The target was a BetI-type transcriptional repressor C-terminal domain-containing protein.

Target sequence: MAAALDTISGETVRDAAGHTVAVDELLRCVVQAWSEVLRNDEVRGPAAEGFEKVRASIADALRRGRAAGAVPAAVDPDRGARVVMGLLHGFLLQRVAFGLTDTTGFADDLRAGLIL

Starting minibinder: DDDDDDDKEYRKQKIKINAAYHLILRLLFDDDDDAEEKIREAIENLREAAEEFKKALRKRRRRR

Structure prediction before any mutation:
């Protein structure tokens, strides 16, 4: 969770070749590519497969947190994973569209939202 | 032909961008020991696909 927030909160990242890459430029391309799902079945299929793999990874992380006592037993990992994805993607859109990059307390607020 | 090829390249780059993005997200929630290196490789792939996407988009605009 924190690493994902760091990725979308920073101004630059480095790729494997050592290039410094502007995060906002990458995220704008991602949002444009993700929106193509709305109008293009050839893009939708692979995107849906990737989305499901992300959901499953988050669900596994929530299961580990629940087993460790860090995530409440009442949280359904599978449904909670989609909530986490929704909030993460909502933050991504706020950053891309409106420049809202402040992540102060976001991880804690996200956790609190899962409890409610 | 050229219009079909441009559309295929446009879609190809969008598929690559989505794939790299989802791989990065998956690796961020994975506790794999080499996840950081794989994330950097995925960022490189994303940057390259983004550049090809922008080139394809410019070509579509000019052909209009």

Every structure and outcome described here was predicted by a model, and none was measured.

The first mutant made the replacements L28→S and E51→L in the starting binder, our initial reference. L28 had rested against target A3 and A4, and E51 had sat near the like-charged target E25. There was reason to expect that the pair made binding neither stronger nor weaker. S28 hydrogen-bonded to the target backbone at M1 and A4, while L51 found no lasting partner. The new bonds and lost repulsion apparently brought no net gain, so neither replacement was kept.

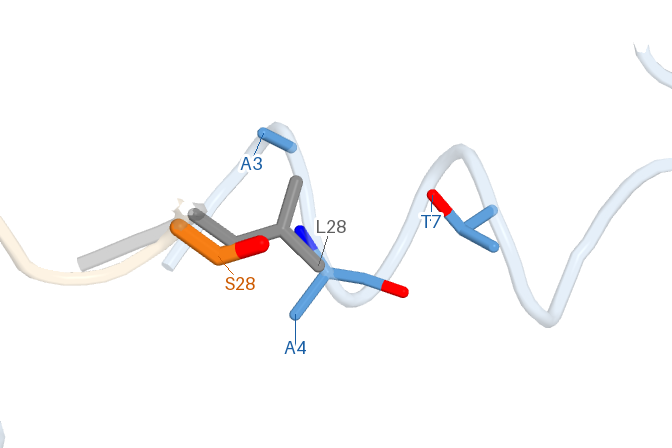
L28→S beside target A3, A4 and T7, with the old side chain gray, the new one orange and target residues blue. Here and below, any dashes link polar atoms that lie close in one sampled model; the discussion ignores those that don't recur across predictions.

Next came N18→L and F53→L. In the first helix, N18 had touched target A47 and hydrogen-bonded to the A33 backbone; in the second, F53 had leaned on target Q32. Versus the reference, this mutant was predicted to bind better, and it took over that role. L18 settled against target A33 and W34, whereas L53 made no stable contact. A better hydrophobic match at position 18 seemed the likelier cause, though it was never tested alone.

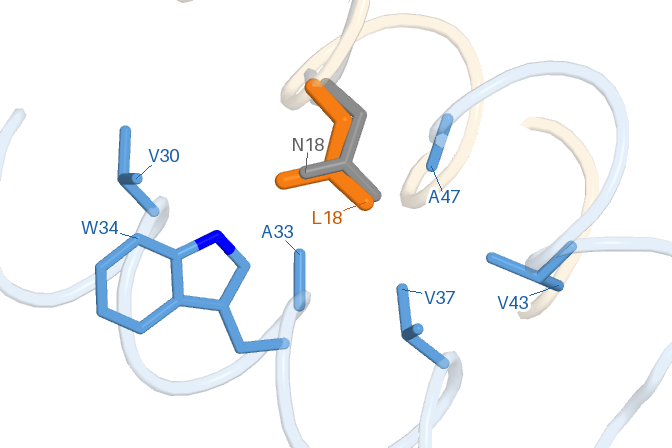
N18→L among target A33, W34 and A47.

I17→D and L25→W altered two first-helix residues, I17 lying against target C29, V30 and A33, and L25 against target V54. Under these replacements, computed binding was far worse, and both were discarded. The binder could no longer be placed reliably on the target. Burying a carboxylate in a nonpolar patch or forcing in a bulky indole could each have been responsible.

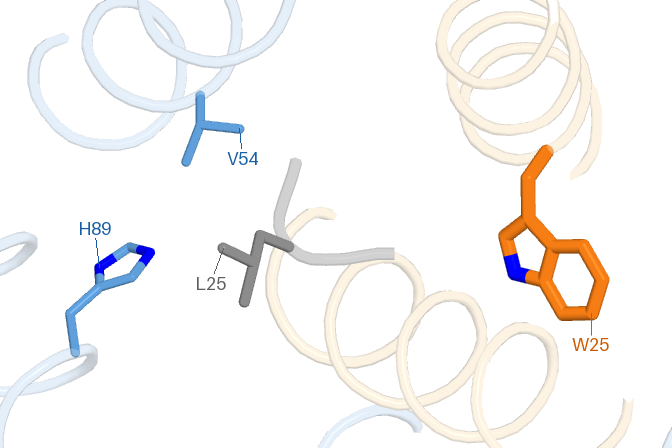
L25→W near target V54 and H89, with the mutant laid onto the earlier design's pose.

I15→F and A50→F put a phenylalanine on each helix, where I15 had touched target V43 and P46 and A50 had faced target C29. They yielded a binder expected to grip less firmly, and the reference stood. With the binding mode uncertain, I could only suspect that the ring at position 50 needed more room than alanine had occupied.

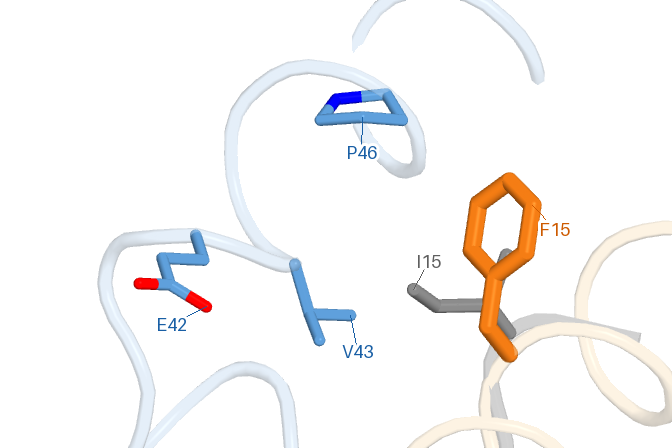
I15→F beside target E42, V43 and P46.

L28→E came with D31→G, in the loop after the first helix. L28 by then lay against target A4, L5 and I8, and D31 against target R64. Carrying both, the binder was predicted to attach more firmly and became the reference. E28 touched target L5 and hydrogen-bonded to the side chain and backbone of T7, while G31 let go of the target. Binder I24, L25 and F29 also gained contacts with target T7, L88 and S57, respectively. Either the polar bonds or a more flexible loop may have improved the seating.

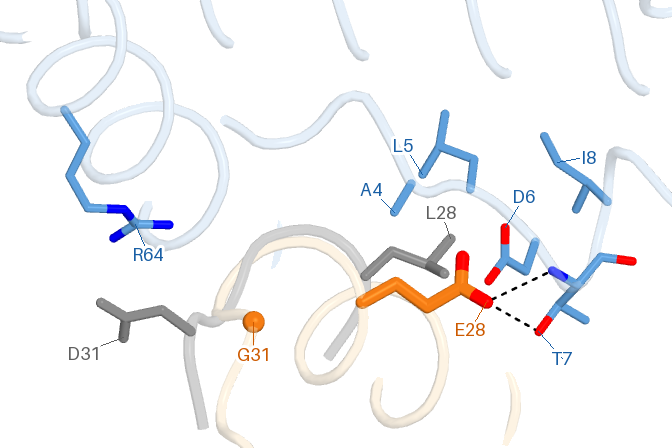
L28→E and D31→G with target L5, T7, I8 and R64.

The following mutant combined R26→F and E28→K. R26 had lain against target V54 and the like-charged K53, while E28 had held target L5 and T7. The model gave reason to expect weaker binding, and the pair was dropped. F26 met target K53 and S57, but K28 only grazed target A3, D6 and T7. Losing the glutamate's hydrogen bonds plausibly outweighed any relief of repulsion.

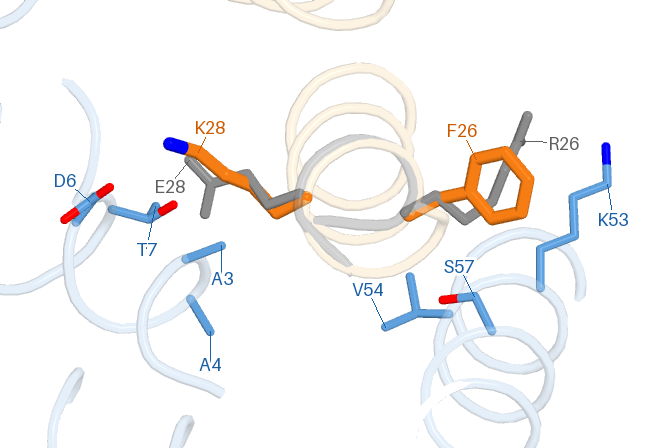
E28→K and R26→F with target D6, T7, K53 and S57.

R26→E and E41→R reversed two charges, the first beside target K53 and V54, the second at a residue that just brushed target A16. Against the reference, the mutant bound about equally well in the model and was not retained. E26 touched target K53 without forming a salt bridge, and R41 remained peripheral. Both charges were perhaps too exposed to solvent to matter much.

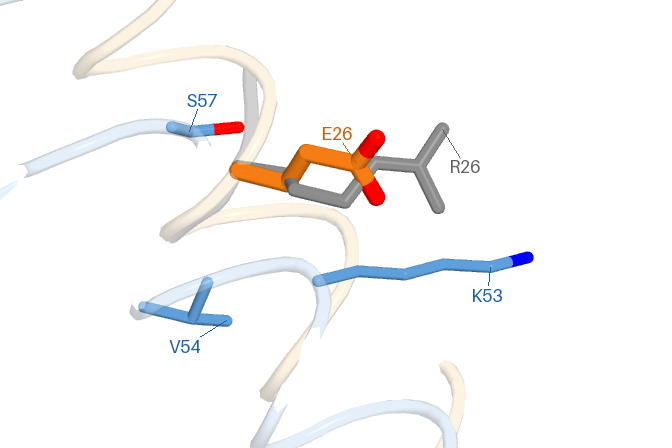
R26→E next to target K53, V54 and S57.

D1→S and L53→Y changed two residues that had no persistent contact with the target. With these replacements, predicted binding was better, and both were carried forward. S1 stayed free, but Y53 lay against target Q32 and hydrogen-bonded to it. That pointed to the tyrosine, which offered a ring like the original phenylalanine along with a hydroxyl suited to an amide.

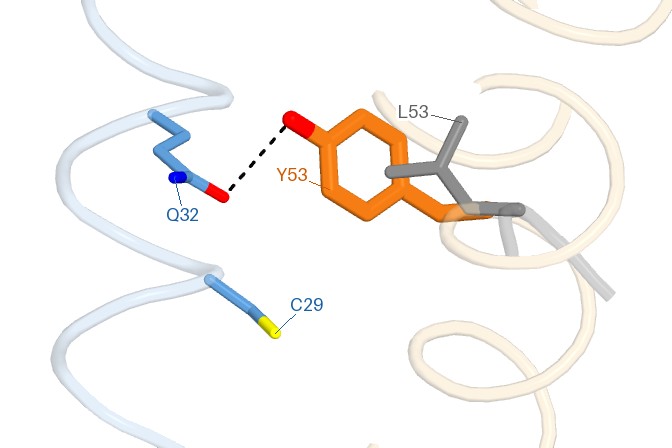
L53→Y beside target C29 and Q32.

Then came H22→F and D30→S. H22 had sat among target A47, G50, F51 and V54, and D30 had hydrogen-bonded to target S57. The resulting binder was computed to grip more firmly and became the reference. F22 kept the histidine's neighbours and added target W34, while S30 made a backbone hydrogen bond with target R64. So nonpolar a pocket probably preferred phenyl to imidazole, although the serine may have shared the credit.

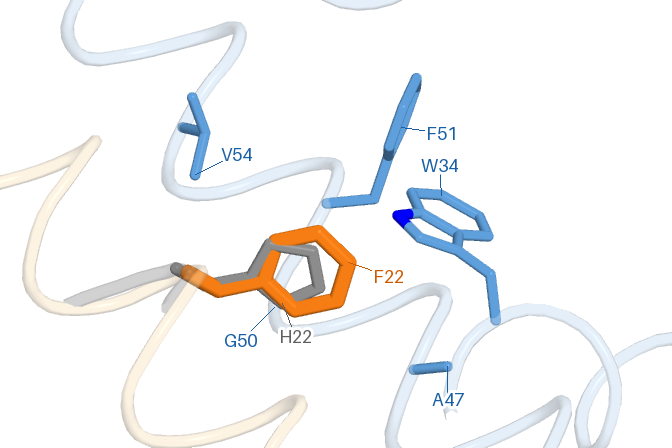
H22→F among target W34, A47, G50, F51 and V54.

K14→R was paired with E52→G. K14 had touched target A33 and formed a salt bridge with E36, whereas E52 had no regular target partner. Carrying these, the binder was expected to attach less firmly, so they were set aside. R14 preserved the bridge and added hydrogen bonds to target S35 and the Q32 backbone, which did not explain the decline. Glycine may have destabilized the second helix.

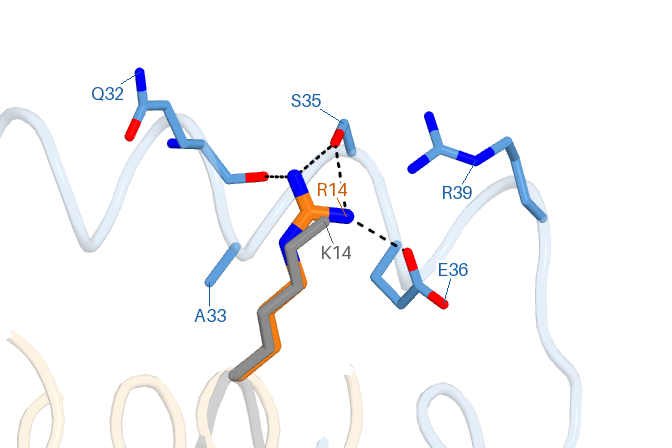
K14→R near target Q32, S35, E36 and R39.

E28→P and F29→V fell at the end of the first helix. In this reference, E28 touched target A4 and bonded to T7, while F29 spread across target A4, L5, S57, I58 and A61. There was reason to expect far weaker binding, and neither was kept. P28 reached only target A3; V29 retained a backbone bond with target R64 but lost A4, L5 and A61. Proline probably distorted the helix, and valine was likely too small to fill the ring's place.

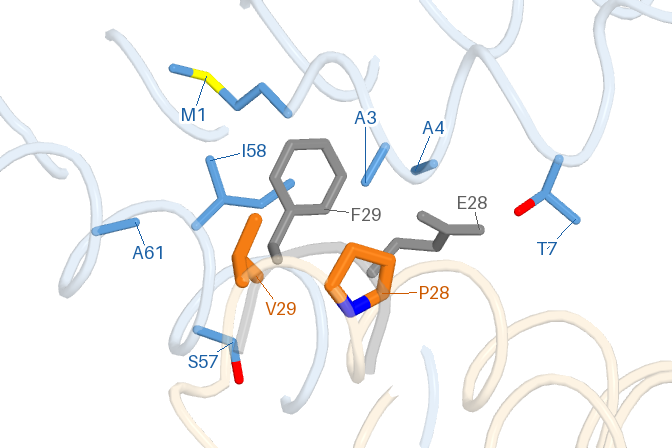
F29→V and E28→P with target A3, A4, S57, I58 and A61.

Y21→H was made alone, at a tyrosine that touched target V30, W34 and H89 and hydrogen-bonded to the last. Versus the reference, it was predicted to bind better and was adopted. H21 retained the contact with target V30 and the bond to H89, while binder E28 lost its bond to target T7 and shifted to L5. The contacts offered no clear explanation, but the smaller ring may have reached its polar partner with less crowding.

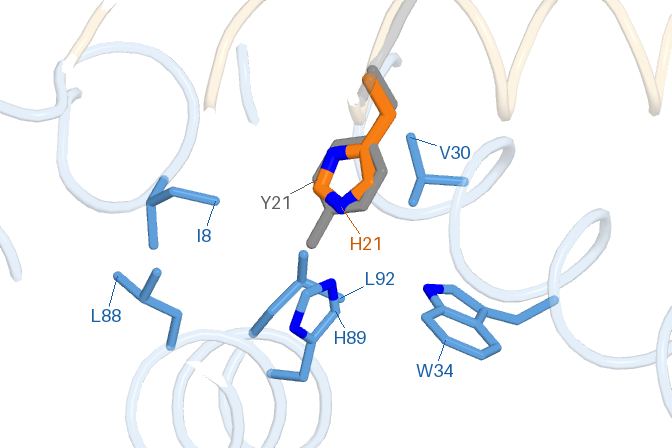
Y21→H among target V30, W34 and H89.

L25→E and E28→R followed. L25 had nestled among target I8, V54 and L88, and E28 against target L5. Under this pair, modelled binding was worse, leaving the reference unchanged. E25 hydrogen-bonded to target H89, which lost its bond to binder H21, and R28 touched target A4 and bonded to T7. A charge in the leucine's hydrophobic site was a likely cost, though the arginine could also have contributed.

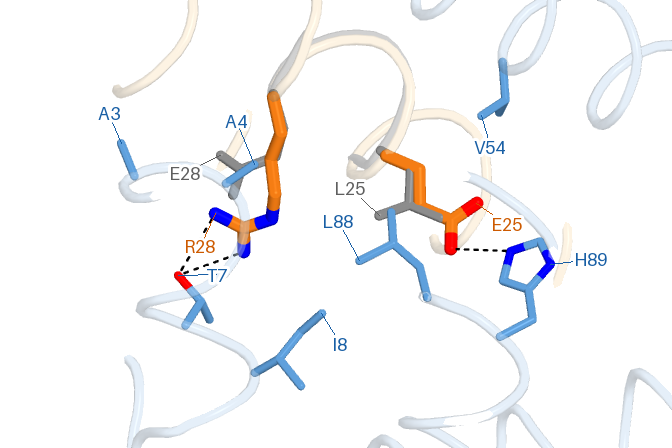
E28→R and L25→E with target A4, T7, V54, L88 and H89.

Another mutant joined I15→F to E28→L, where I15 had contacted target V43 and E28 target L5. This gave a binder predicted to hold less firmly, and it was not pursued. F15 spread onto target P46 and A47, and L28 moved to target A4 and T7. Binder I24, L25 and F29, however, lost target T7, I8 and L5, respectively, suggesting a poorer fit against the target's N-terminal segment.

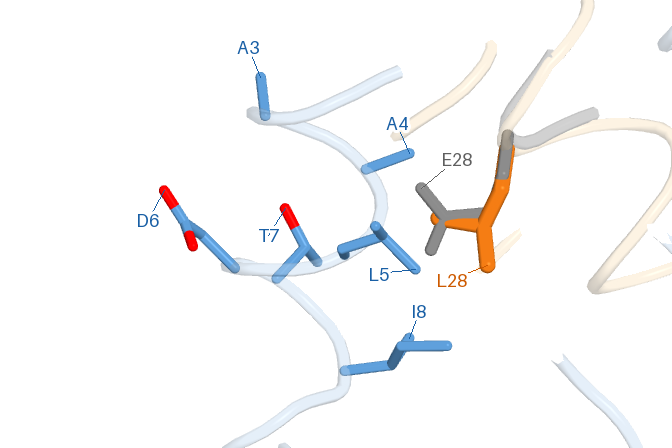
E28→L beside target A4, L5, T7 and I8.

R47→W replaced a second-helix arginine that formed a salt bridge with target D15, hydrogen-bonded to H19 and touched V21. Carrying tryptophan, the binder was computed to attach less firmly, so arginine stayed. W47 lay against target V21 and L26 but made neither polar interaction. The added nonpolar surface apparently could not compensate for them.

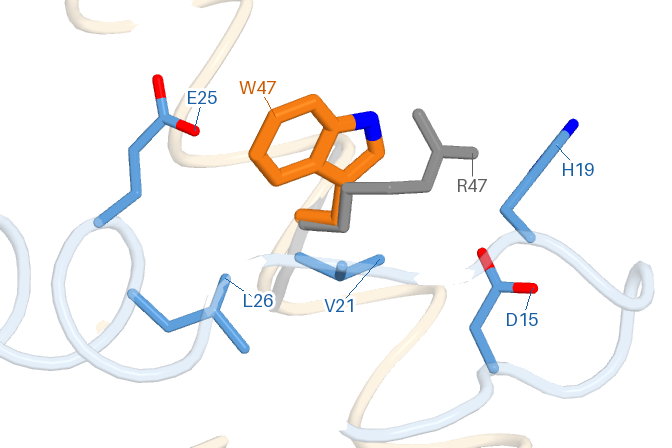
R47→W near target D15, H19, V21 and L26.

R40→A trimmed a residue that rested on target A16 and shared a main-chain hydrogen bond with it. The expectation was for binding neither stronger nor weaker, and the reference stood. A40 preserved both interactions, which suggested that this position worked mainly through its backbone and had little need of the guanidinium.

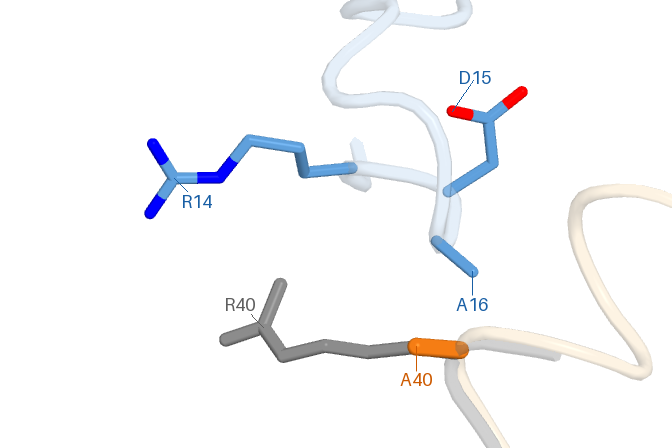
R40→A beside target R14, D15 and A16.

I15→F returned with A19→M; I15 had touched target V43, and A19 had no consistent partner. Versus the reference, the mutant was predicted to bind about equally well and was not adopted. F15 kept target V43, and both new side chains reached target P46. Phenylalanine thus seemed tolerable here, casting suspicion on its earlier companions, A50→F and E28→L, unless methionine had masked a cost.

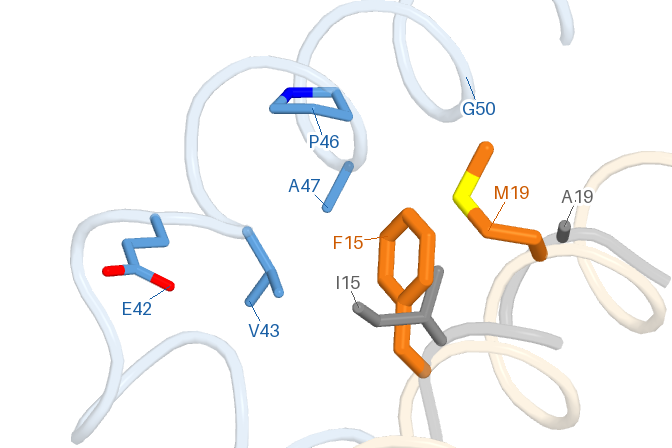
I15→F and A19→M with target V43, P46 and A47.

K14→R was then combined with K54→L. K14 still touched target A33 and paired with E36, while K54 only skimmed target E25 and C29. Under these replacements, computed binding was essentially unaffected, and the reference remained. R14 kept the salt bridge and bonded to target S35, and L54 rested on target C29. Arginine therefore looked acceptable, making E52→G the likelier cause of the earlier decline.

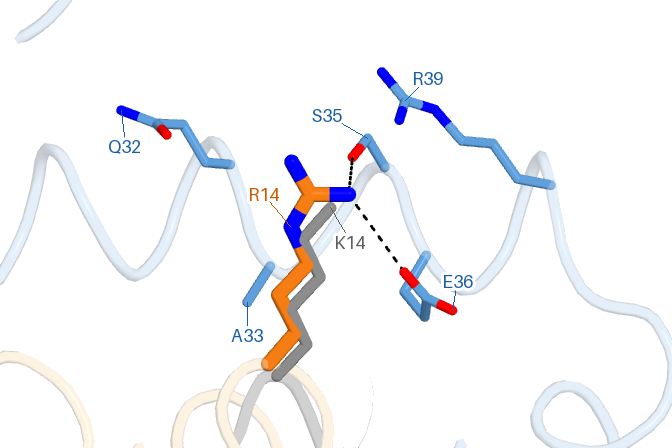
K14→R beside target A33, S35, E36 and R39.

The best design overall was the reference established by Y21→H, which also carried D1→S, N18→L, H22→F, L28→E, D30→S, D31→G and, by way of leucine, F53→Y. It was predicted to bind far better than the starting binder, with a confidently modelled interface.

Final sequence: SDDDDDDKEYRKQKIKILAAHFLILRLEFSGDDDAEEKIREAIENLREAAEEYKKALRKRRRRR

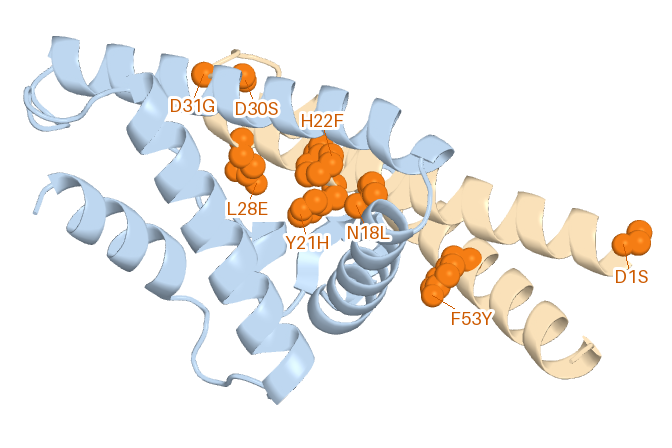
The final complex, with the target pale blue, the binder pale orange and side chains that differ from the start as orange spheres.

Taken together, the predictions favored a hydrophobic face on the binder's first helix: I17 and L18 around target A33, F22 between target W34 and F51, L25 against target V54 and L88, and a large ring at 29 spanning target L5 to A61. Within that face they preferred histidine to tyrosine at 21, bonded to target H89. At its edges they favored glutamate at 28, near target L5 and T7, and accepted lysine or arginine at 14 opposite target E36. On the second helix they favored R47 paired with target D15 and Y53 against target Q32, while the side chains at 40 and 41 seemed to matter little.

They argued against trading the R47 salt bridge for bulk. More tentatively, since these replacements came in pairs, they disfavored acids at binder positions 17 and 25, large rings at 25 and 50, basic residues at 28, a small side chain at 29, and proline or glycine within the helices.